The target is a histidine phosphatase family protein from a Bacteroidota bacterium: MKVIVLVRHGKSDWDPLGVSDFNRPLSERGIRDVLLQGQALLKEGYRPDYILTSPAIRAWHTAHLLAQTCSLSHEAVKPEMGFYREDRNAVEAALRQLPETFSTVLLVGHNPLWSELASAWSGESLELATSEMVGWTWEGTWEEFAGHRLKKLFYLRRTG

The starting design is an 84-residue minibinder: MSRRELAEAFLEILERAAEAYGEGSEGRERFYRPFFAIISDPSEERREIYRRYKGEMARFFDALHNGEPIEEVLRRIKREVRRR

Structure prediction before any mutation:
């Protein structure tokens, strides 16, 4: 049994001026929310062993905050440019390429694609706010992964 | 930590990560992994560094993303941080 978790990055900051979207940093509120969500994930009984992330700074930082909170090696965080390019096929392809030794994987990315994936995988309309997480089971191999009507395990909403 | 101690701690984090930097996508990954590993520590010291230098950090990242040479960007950021 495998666990897949979609994570929308933490709230980003519009300050400082002149910084591109790609490099906008997390706000202090975003960092706090991500740390709380990582703690909530552990409380639900899920410890990630790998994290794939958009290379946008707000997503990459979110991934490393989650690695830290969940006591996962920072070496287990890997950027995927396709997550920033909003390429649905790249997201599912990245899952299909995972070694079979990984069993609980977080995917950190952006709306609208993350909400669209969550909706497609659940078979119902879902809208993720920043830092929110949705988890599903997958019973096959990673190579066989197909994101259709997966069994949803949890939806960790942001508090406050 | 004093303002001066915070400045030097921030610059040391940048310099350490910059030693790993290289050309291309792997170069960015080699820089950001140690950088985020350090700055993601929840200690009050790391939170205070982020709080104070988030702006300089973001400008550093943006300059690198725009293709500026890392040594020039680092020198510029050092001057800005030490001046404040």
């Amino acid at each position: 049994m495998k666990v897949i978790v979609l994570v929308r990055h933490g709230k980003s900051d519009w300050d400082p001026l002149g910084v591109s979207d790609f490099n906008r940093p997390l706000s202090e509120r975003g960092i706090r929310d991500v740390l709380l969500q990582g703690q909530a994930l552990l409380k639900e009984g899920y410890r990630p062993d790998y994290i794939l992330t958009s290379p946008a700074i707000r997503a990459w930082h979110t991934a490393h905050l989650l690695a830290q909170t969940c006591s996962l090696s920072h070496e287990a965080v890997k950027p995927e440019m396709g997550f920033y390019r909003e390429d649905r096929n790249a997201v599912e392809a990245a899952l299909r390429q995972l070694p079979e030794t990984f069993s609980t994987v977080l995917l950190v990315g952006h709306n609208p694609l993350w909400s669209e994936l969550a909706s497609a995988w659940s078979g119902e309309s879902l809208e993720l706010a920043t830092s929110e997480m949705v988890g599903w089971t997958w019973e096959g191999t990673w190579e066989e992964f197909a994101g259709h009507r997966l069994k949803k395990l949890f939806y960790l909403r942001r508090t406050g | 930590m004093s303002r001066r101690e915070l400045a030097e701690a921030f610059l040391e984090i940048l310099e350490r990560a910059a030693e790993a930097y290289g050309e291309g996508s792997e170069g960015r990954e080699r820089f950001y992994r140690p950088f985020f590993a350090i700055i993601s520590d929840p200690s009050e010291e790391r939170r205070e560094i982020y709080r104070r230098y988030k702006g300089e950090m973001a400008r550093f990242f943006d300059a690198l993303h725009n293709g500026e040479p890392i040594e020039e960007v680092l020198r510029r950021i050092k001057r800005e941080v030490r001046r404040r």

The site centres on a target helix carrying Ile57, Trp60, His61 and His64. The binder's second helix lies against it and reaches the target's His74, Glu75 and Val77. Its third helix covers the target loop from Asp13 to Ser27, along with nearby Glu28 and Ile31. All structures and binding outcomes here are computed predictions, not measurements. Each trial alters the working design, meaning the best one so far.

Trial 1 changes lysine 54 to phenylalanine, alanine 58 to threonine and histidine 65 to tyrosine, all in the third helix. Lys54 forms a salt bridge with target Asp13, Ala58 rests on target Val19 and Pro25, and His65 meets target Phe22. This variant is predicted to bind far less strongly. Phe54 reaches Val19 and Pro25, Thr58 shifts to target Asn23, and Tyr65 finds no lasting partner. Losing the charge pair is one plausible cost, though the substitutions cannot be separated.

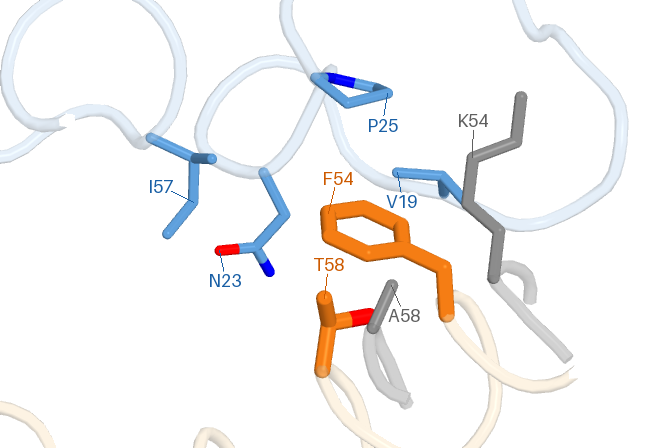
Lysine 54 to phenylalanine and alanine 58 to threonine, with the old binder overlaid on the new pose, old side chains gray, new ones orange, and target Val19, Asn23 and Pro25 blue. Dashes in these pictures mark polar contacts in a single prediction; the text goes by what most predictions agree on, which may be fewer bonds.

Trial 2 changes phenylalanine 36 to tyrosine and histidine 65 to leucine. Phe36, in the second helix, nestles among target Ile57, Trp60, His61 and His64, while His65 meets target Phe22. Predicted binding after these substitutions is much weaker. Tyr36 keeps only His64 of that group and picks up target His74, and the leucine just grazes Phe22. The added hydroxyl may be hard to bury in this largely nonpolar patch.

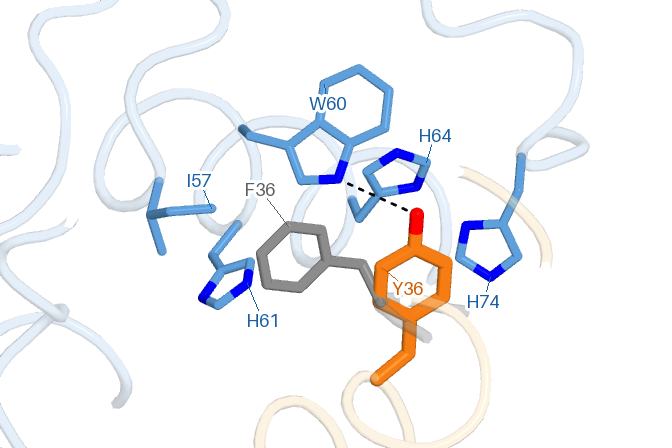
Phenylalanine 36 to tyrosine, with target Ile57, Trp60, His61, His64 and His74.

Trial 3 changes arginine 47 to leucine and lysine 54 to tyrosine in the third helix. Arg47 lies against target Ile31, and Lys54 against target Asp13 and Pro25. The modelled interaction loses a great deal of strength against the working design. Leu47 hardly reaches Ile31. Tyr54 keeps both neighbours but cannot form the salt bridge, suggesting that packing does not replace a positive charge here.

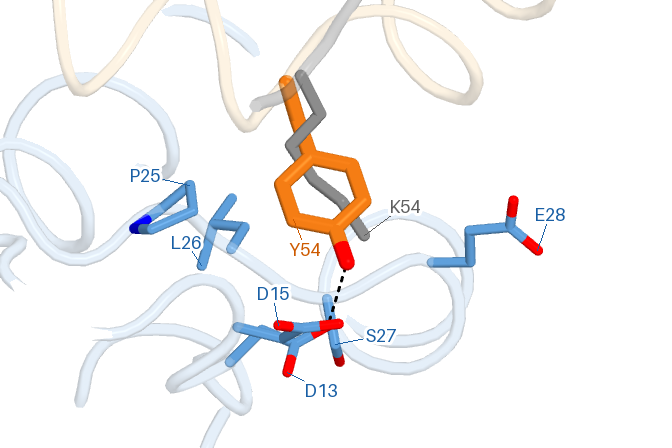
Lysine 54 to tyrosine, with target Asp13, Pro25 and Leu26.

Trial 4 changes tyrosine 32 to lysine and tyrosine 53 to histidine. Tyr32, in the second helix, leans on target Ile57 and Trp60, while Tyr53, in the third, has no consistent target contact. This variant is predicted to bind more strongly, and it becomes the working design. Lys32 stays against Trp60 and adds a hydrogen bond to the backbone of target Pro55. Lysine may fit because its carbon chain can lie along the ring while its amine reaches a carbonyl. His53 finds no partner but could contribute indirectly.

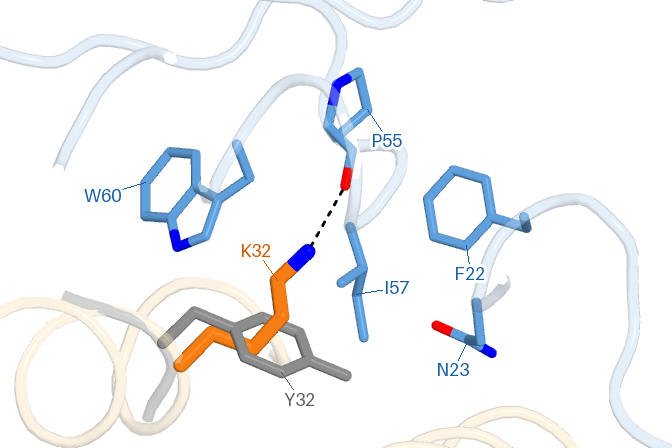
Tyrosine 32 to lysine, with target Pro55, Ile57 and Trp60.

Trial 5 changes aspartate 41 to glycine and lysine 54 to arginine. Asp41, in the loop between the contacting helices, brushes target Gln68, and Lys54 pairs with target Asp13. Computed binding afterwards is about the same, so neither substitution is kept. Gly41 remains marginal, while Arg54 retains the salt bridge and hydrogen-bonds to the backbone of target Leu26. Either positive side chain seems to serve.

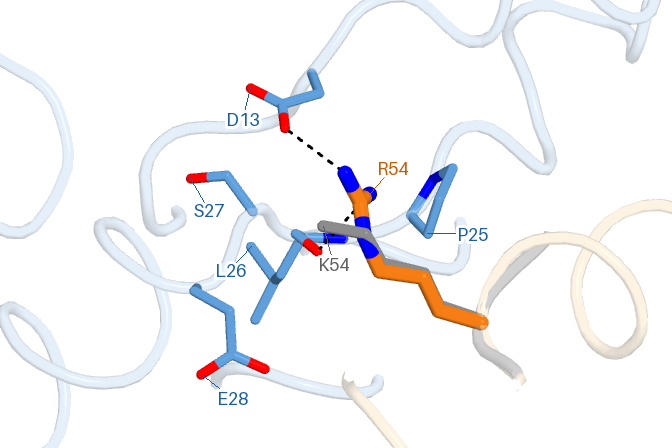
Lysine 54 to arginine, with target Asp13, Pro25 and Leu26.

Trial 6 changes methionine 57 to arginine and phenylalanine 61 to leucine in the third helix. Met57 skims target Pro25 and Ile57, and Phe61 rests on that isoleucine. The predicted interaction loses much of the working design's strength. No reliable bound arrangement emerges, so contacts cannot explain the result. A charge placed beside nonpolar target residues is one possible cause.

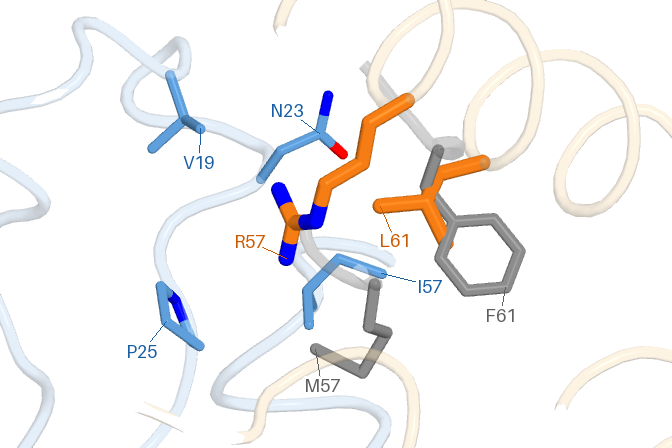
Methionine 57 to arginine and phenylalanine 61 to leucine, with target Asn23, Pro25 and Ile57.

Trial 7 changes tyrosine 50 to leucine and arginine 51 to isoleucine in the third helix. Tyr50 sits against target Ile31 and His61 and hydrogen-bonds to the backbone of target Leu26, while Arg51 grazes target Glu28. This variant is expected to bind less strongly. Ile51 contacts Glu28, and Leu50 preserves the packing but has no hydroxyl for the hydrogen bond. That loss may matter, and binder Arg47 also gives up a salt bridge to Glu28.

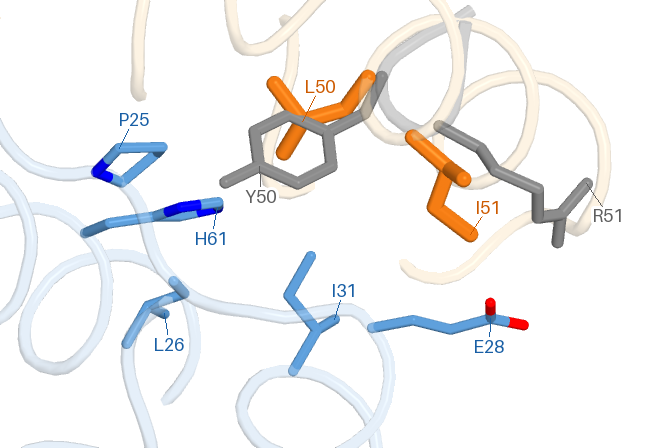
Tyrosine 50 to leucine and arginine 51 to isoleucine, with target Leu26, Glu28, Ile31 and His61.

Trial 8 changes alanine 37 to glycine and aspartate 62 to serine. Ala37, in the second helix, touches target His74. Asp62, in the third, touches target Val19 and hydrogen-bonds to target Ser20 and Asn23. Binding after these substitutions is expected to be far weaker. Gly37 leaves His74, and Ser62 keeps its bonds to Asn23 and the Ser20 backbone but loses Val19 and the Ser20 side chain. Serine may be too short, and glycine may loosen the helix.

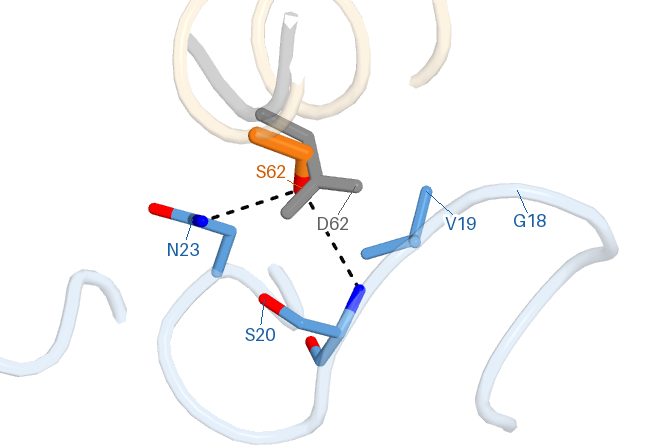
Aspartate 62 to serine, with target Val19, Ser20 and Asn23.

Trial 9 changes arginine 33 to alanine and methionine 57 to leucine. From the second helix, Arg33 lies on target Trp60, pairs with target Glu75 and hydrogen-bonds to the target backbone at His74 and Val77. Met57 only skims target Pro25 and Ile57. The modelled interaction loses strength against the working design. Ala33 retains just Trp60, and Leu57 makes no lasting contact. Removing arginine's polar network is the likelier cause.

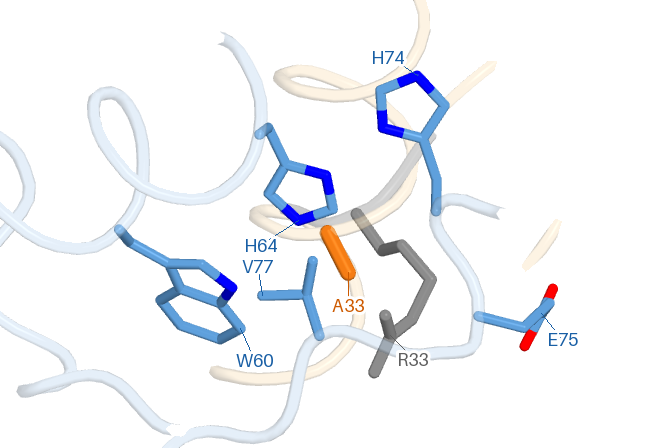
Arginine 33 to alanine, with target Trp60, His74, Glu75 and Val77.

Trial 10 changes lysine 32 to phenylalanine, isoleucine 39 to leucine and aspartate 62 to glutamate. Lys32 engages target Pro55 and Trp60, Ile39 brushes target His61, and Asp62 holds target Ser20 and Asn23. This variant is predicted to bind about as strongly and is not carried forward. Phe32 trades the Pro55 bond for packing against target Ile57, Leu39 stays marginal, and Glu62 preserves the loop hydrogen bonds. Position 62 seems to accept either acid, and lysine appears not to be essential at 32.

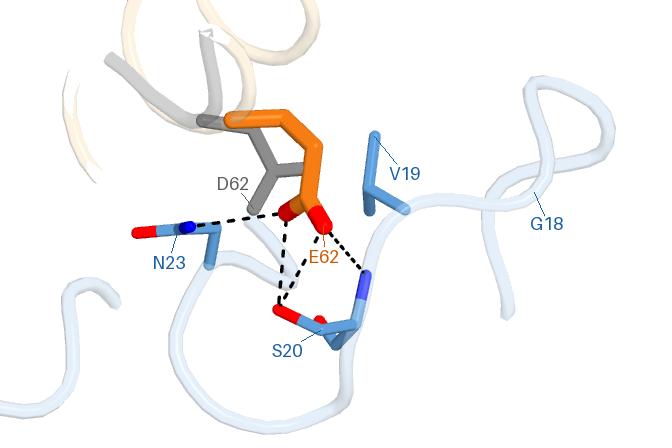
Aspartate 62 to glutamate, with target Val19, Ser20 and Asn23.

Trial 11 changes arginine 47 to lysine and histidine 65 to asparagine. Arg47 pairs with target Glu28 and touches target Ile31, while His65 meets target Phe22. Predicted binding afterwards is essentially the same, and the working design stands. Lys47 lets go of the target, and Asn65 only grazes target Phe22 and Asn23. These outlying contacts apparently contribute little.

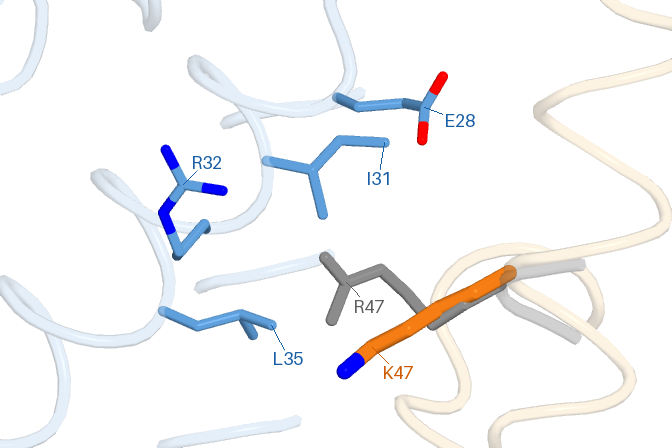
Arginine 47 to lysine, with target Glu28, Ile31 and Arg32.

Trial 12 changes arginine 33 to proline, isoleucine 39 to valine and serine 40 to threonine, all in the second helix. Arg33 holds its network around target Glu75, Ile39 brushes target His61, and Ser40 fits against target His64 and Leu65. The computed interaction falls far below the working design in strength. Pro33 has no stable partner, Val39 remains marginal, and Thr40 keeps only His64. Proline removes the arginine's bonds and may also distort the helix.

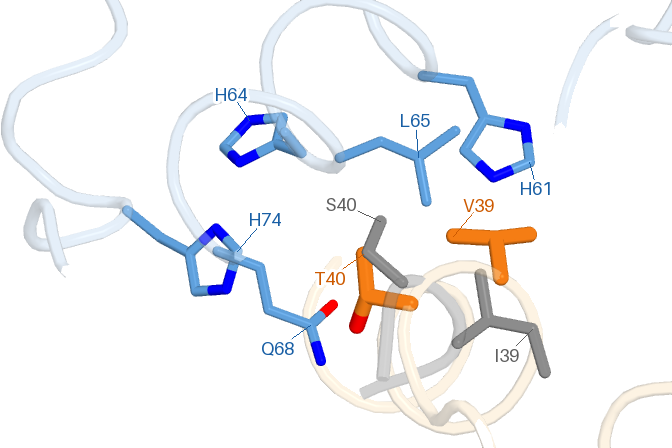
Serine 40 to threonine and isoleucine 39 to valine, with target His61, His64 and Leu65.

Trial 13 changes glutamate 29 to threonine, phenylalanine 36 to leucine and alanine 37 to glycine in the second helix. Glu29 touches target Pro79, Phe36 fills the central patch, and Ala37 touches target His74. This variant is expected to bind much less strongly. Thr29 and Gly37 lose contact, while Leu36 gains His74 but leaves target Ile57 and His61. Tyrosine loses those residues too, hinting that phenylalanine's fit matters, although the glycine could also be responsible.

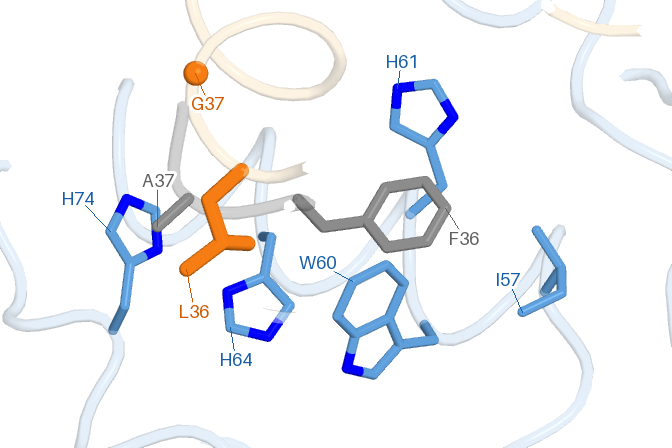
Phenylalanine 36 to leucine and alanine 37 to glycine, with target Ile57, Trp60, His61, His64 and His74.

Trial 14 changes alanine 37 to glycine and tyrosine 50 to lysine. Ala37 touches target His74, and Tyr50 spans target Leu26, Ile31 and His61. Modelled binding after these substitutions is far weaker. The complex is too uncertain for contacts to be read. Every Gly37 variant fares poorly, which casts suspicion on it, but losing the tyrosine may matter as much.

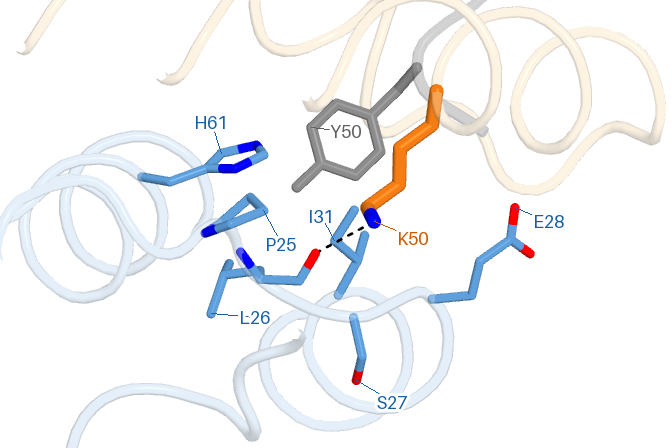
Tyrosine 50 to lysine, with target Leu26, Ile31 and His61.

Trial 15 changes serine 40 to aspartate and arginine 47 to leucine. Ser40 sits against target His64 and Leu65, and Arg47 engages target Glu28 and Ile31. The predicted interaction loses strength against the working design. Asp40 turns to target Gln68, Leu47 makes only glancing contacts, and binder Lys32 and Arg33 each lose a bond to the target backbone. Since Arg47's contacts appear dispensable in trial 11, a charge beside target Leu65 is the likelier problem.

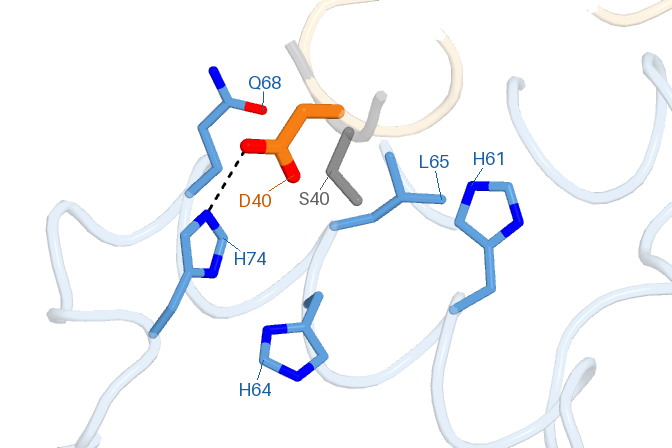
Serine 40 to aspartate, with target His64, Leu65 and Gln68.

Trial 16 changes proline 34 to valine, aspartate 41 to asparagine and phenylalanine 61 to leucine. Pro34, within the second helix, has no regular target contact, Asp41 brushes target Gln68, and Phe61 rests on target Ile57. This variant is predicted to bind more strongly, and it becomes the working design. Val34 and Asn41 add no contacts, while Leu61 touches both Ile57 and target Asn23. Binder Lys32 also gains Ile57 and a hydrogen bond from its own backbone to target Trp60. Removing proline may steady the helix, but no substitution is isolated. Leucine's acceptance here points to Arg57 as the trouble in trial 6.

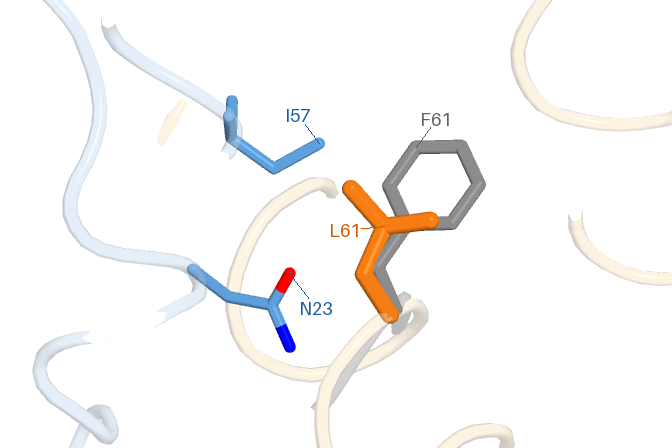
Phenylalanine 61 to leucine, with target Asn23 and Ile57.

The best design combines the substitutions of trials 4 and 16 and is predicted to bind far more strongly than the start: MSRRELAEAFLEILERAAEAYGEGSEGRERFKRVFFAIISNPSEERREIYRRHKGEMARFLDALHNGEPIEEVLRRIKREVRRR

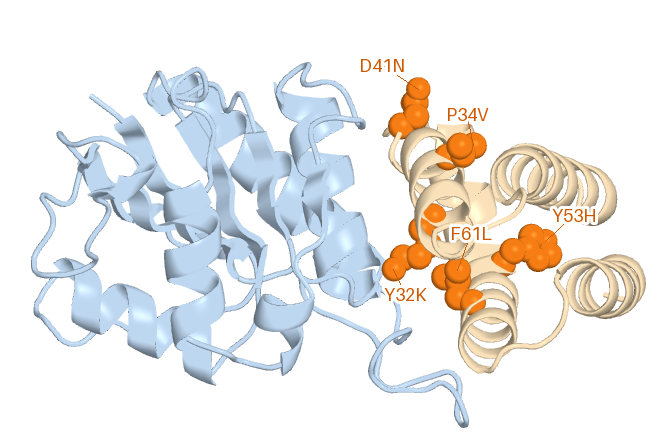
The final complex, with the target pale blue, the binder pale orange and the side chains that differ from the start as orange spheres.

Against this target, the predictions favor phenylalanine at binder position 36, seated among target Ile57, Trp60, His61 and His64, with small alanine at 37 and serine at 40 alongside. Around that centre they favor polar anchors: arginine at 33 for target Glu75 and the adjacent backbone, tyrosine at 50 for the target Leu26 backbone, a positive charge at 54 for target Asp13, and an acid at 62 for target Ser20 and Asn23. Position 32 suits lysine or another side chain able to lie on target Trp60, and 61 suits a hydrophobic one such as leucine. Positions 47 and 65 tolerate some polar replacements.

The predictions disfavor designs with proline at 33 or glycine at 37 in the second helix, an aromatic ring at 54, aspartate at 40, arginine at 57, or shortened anchors. Because every trial combines substitutions, each of these preferences remains an inference.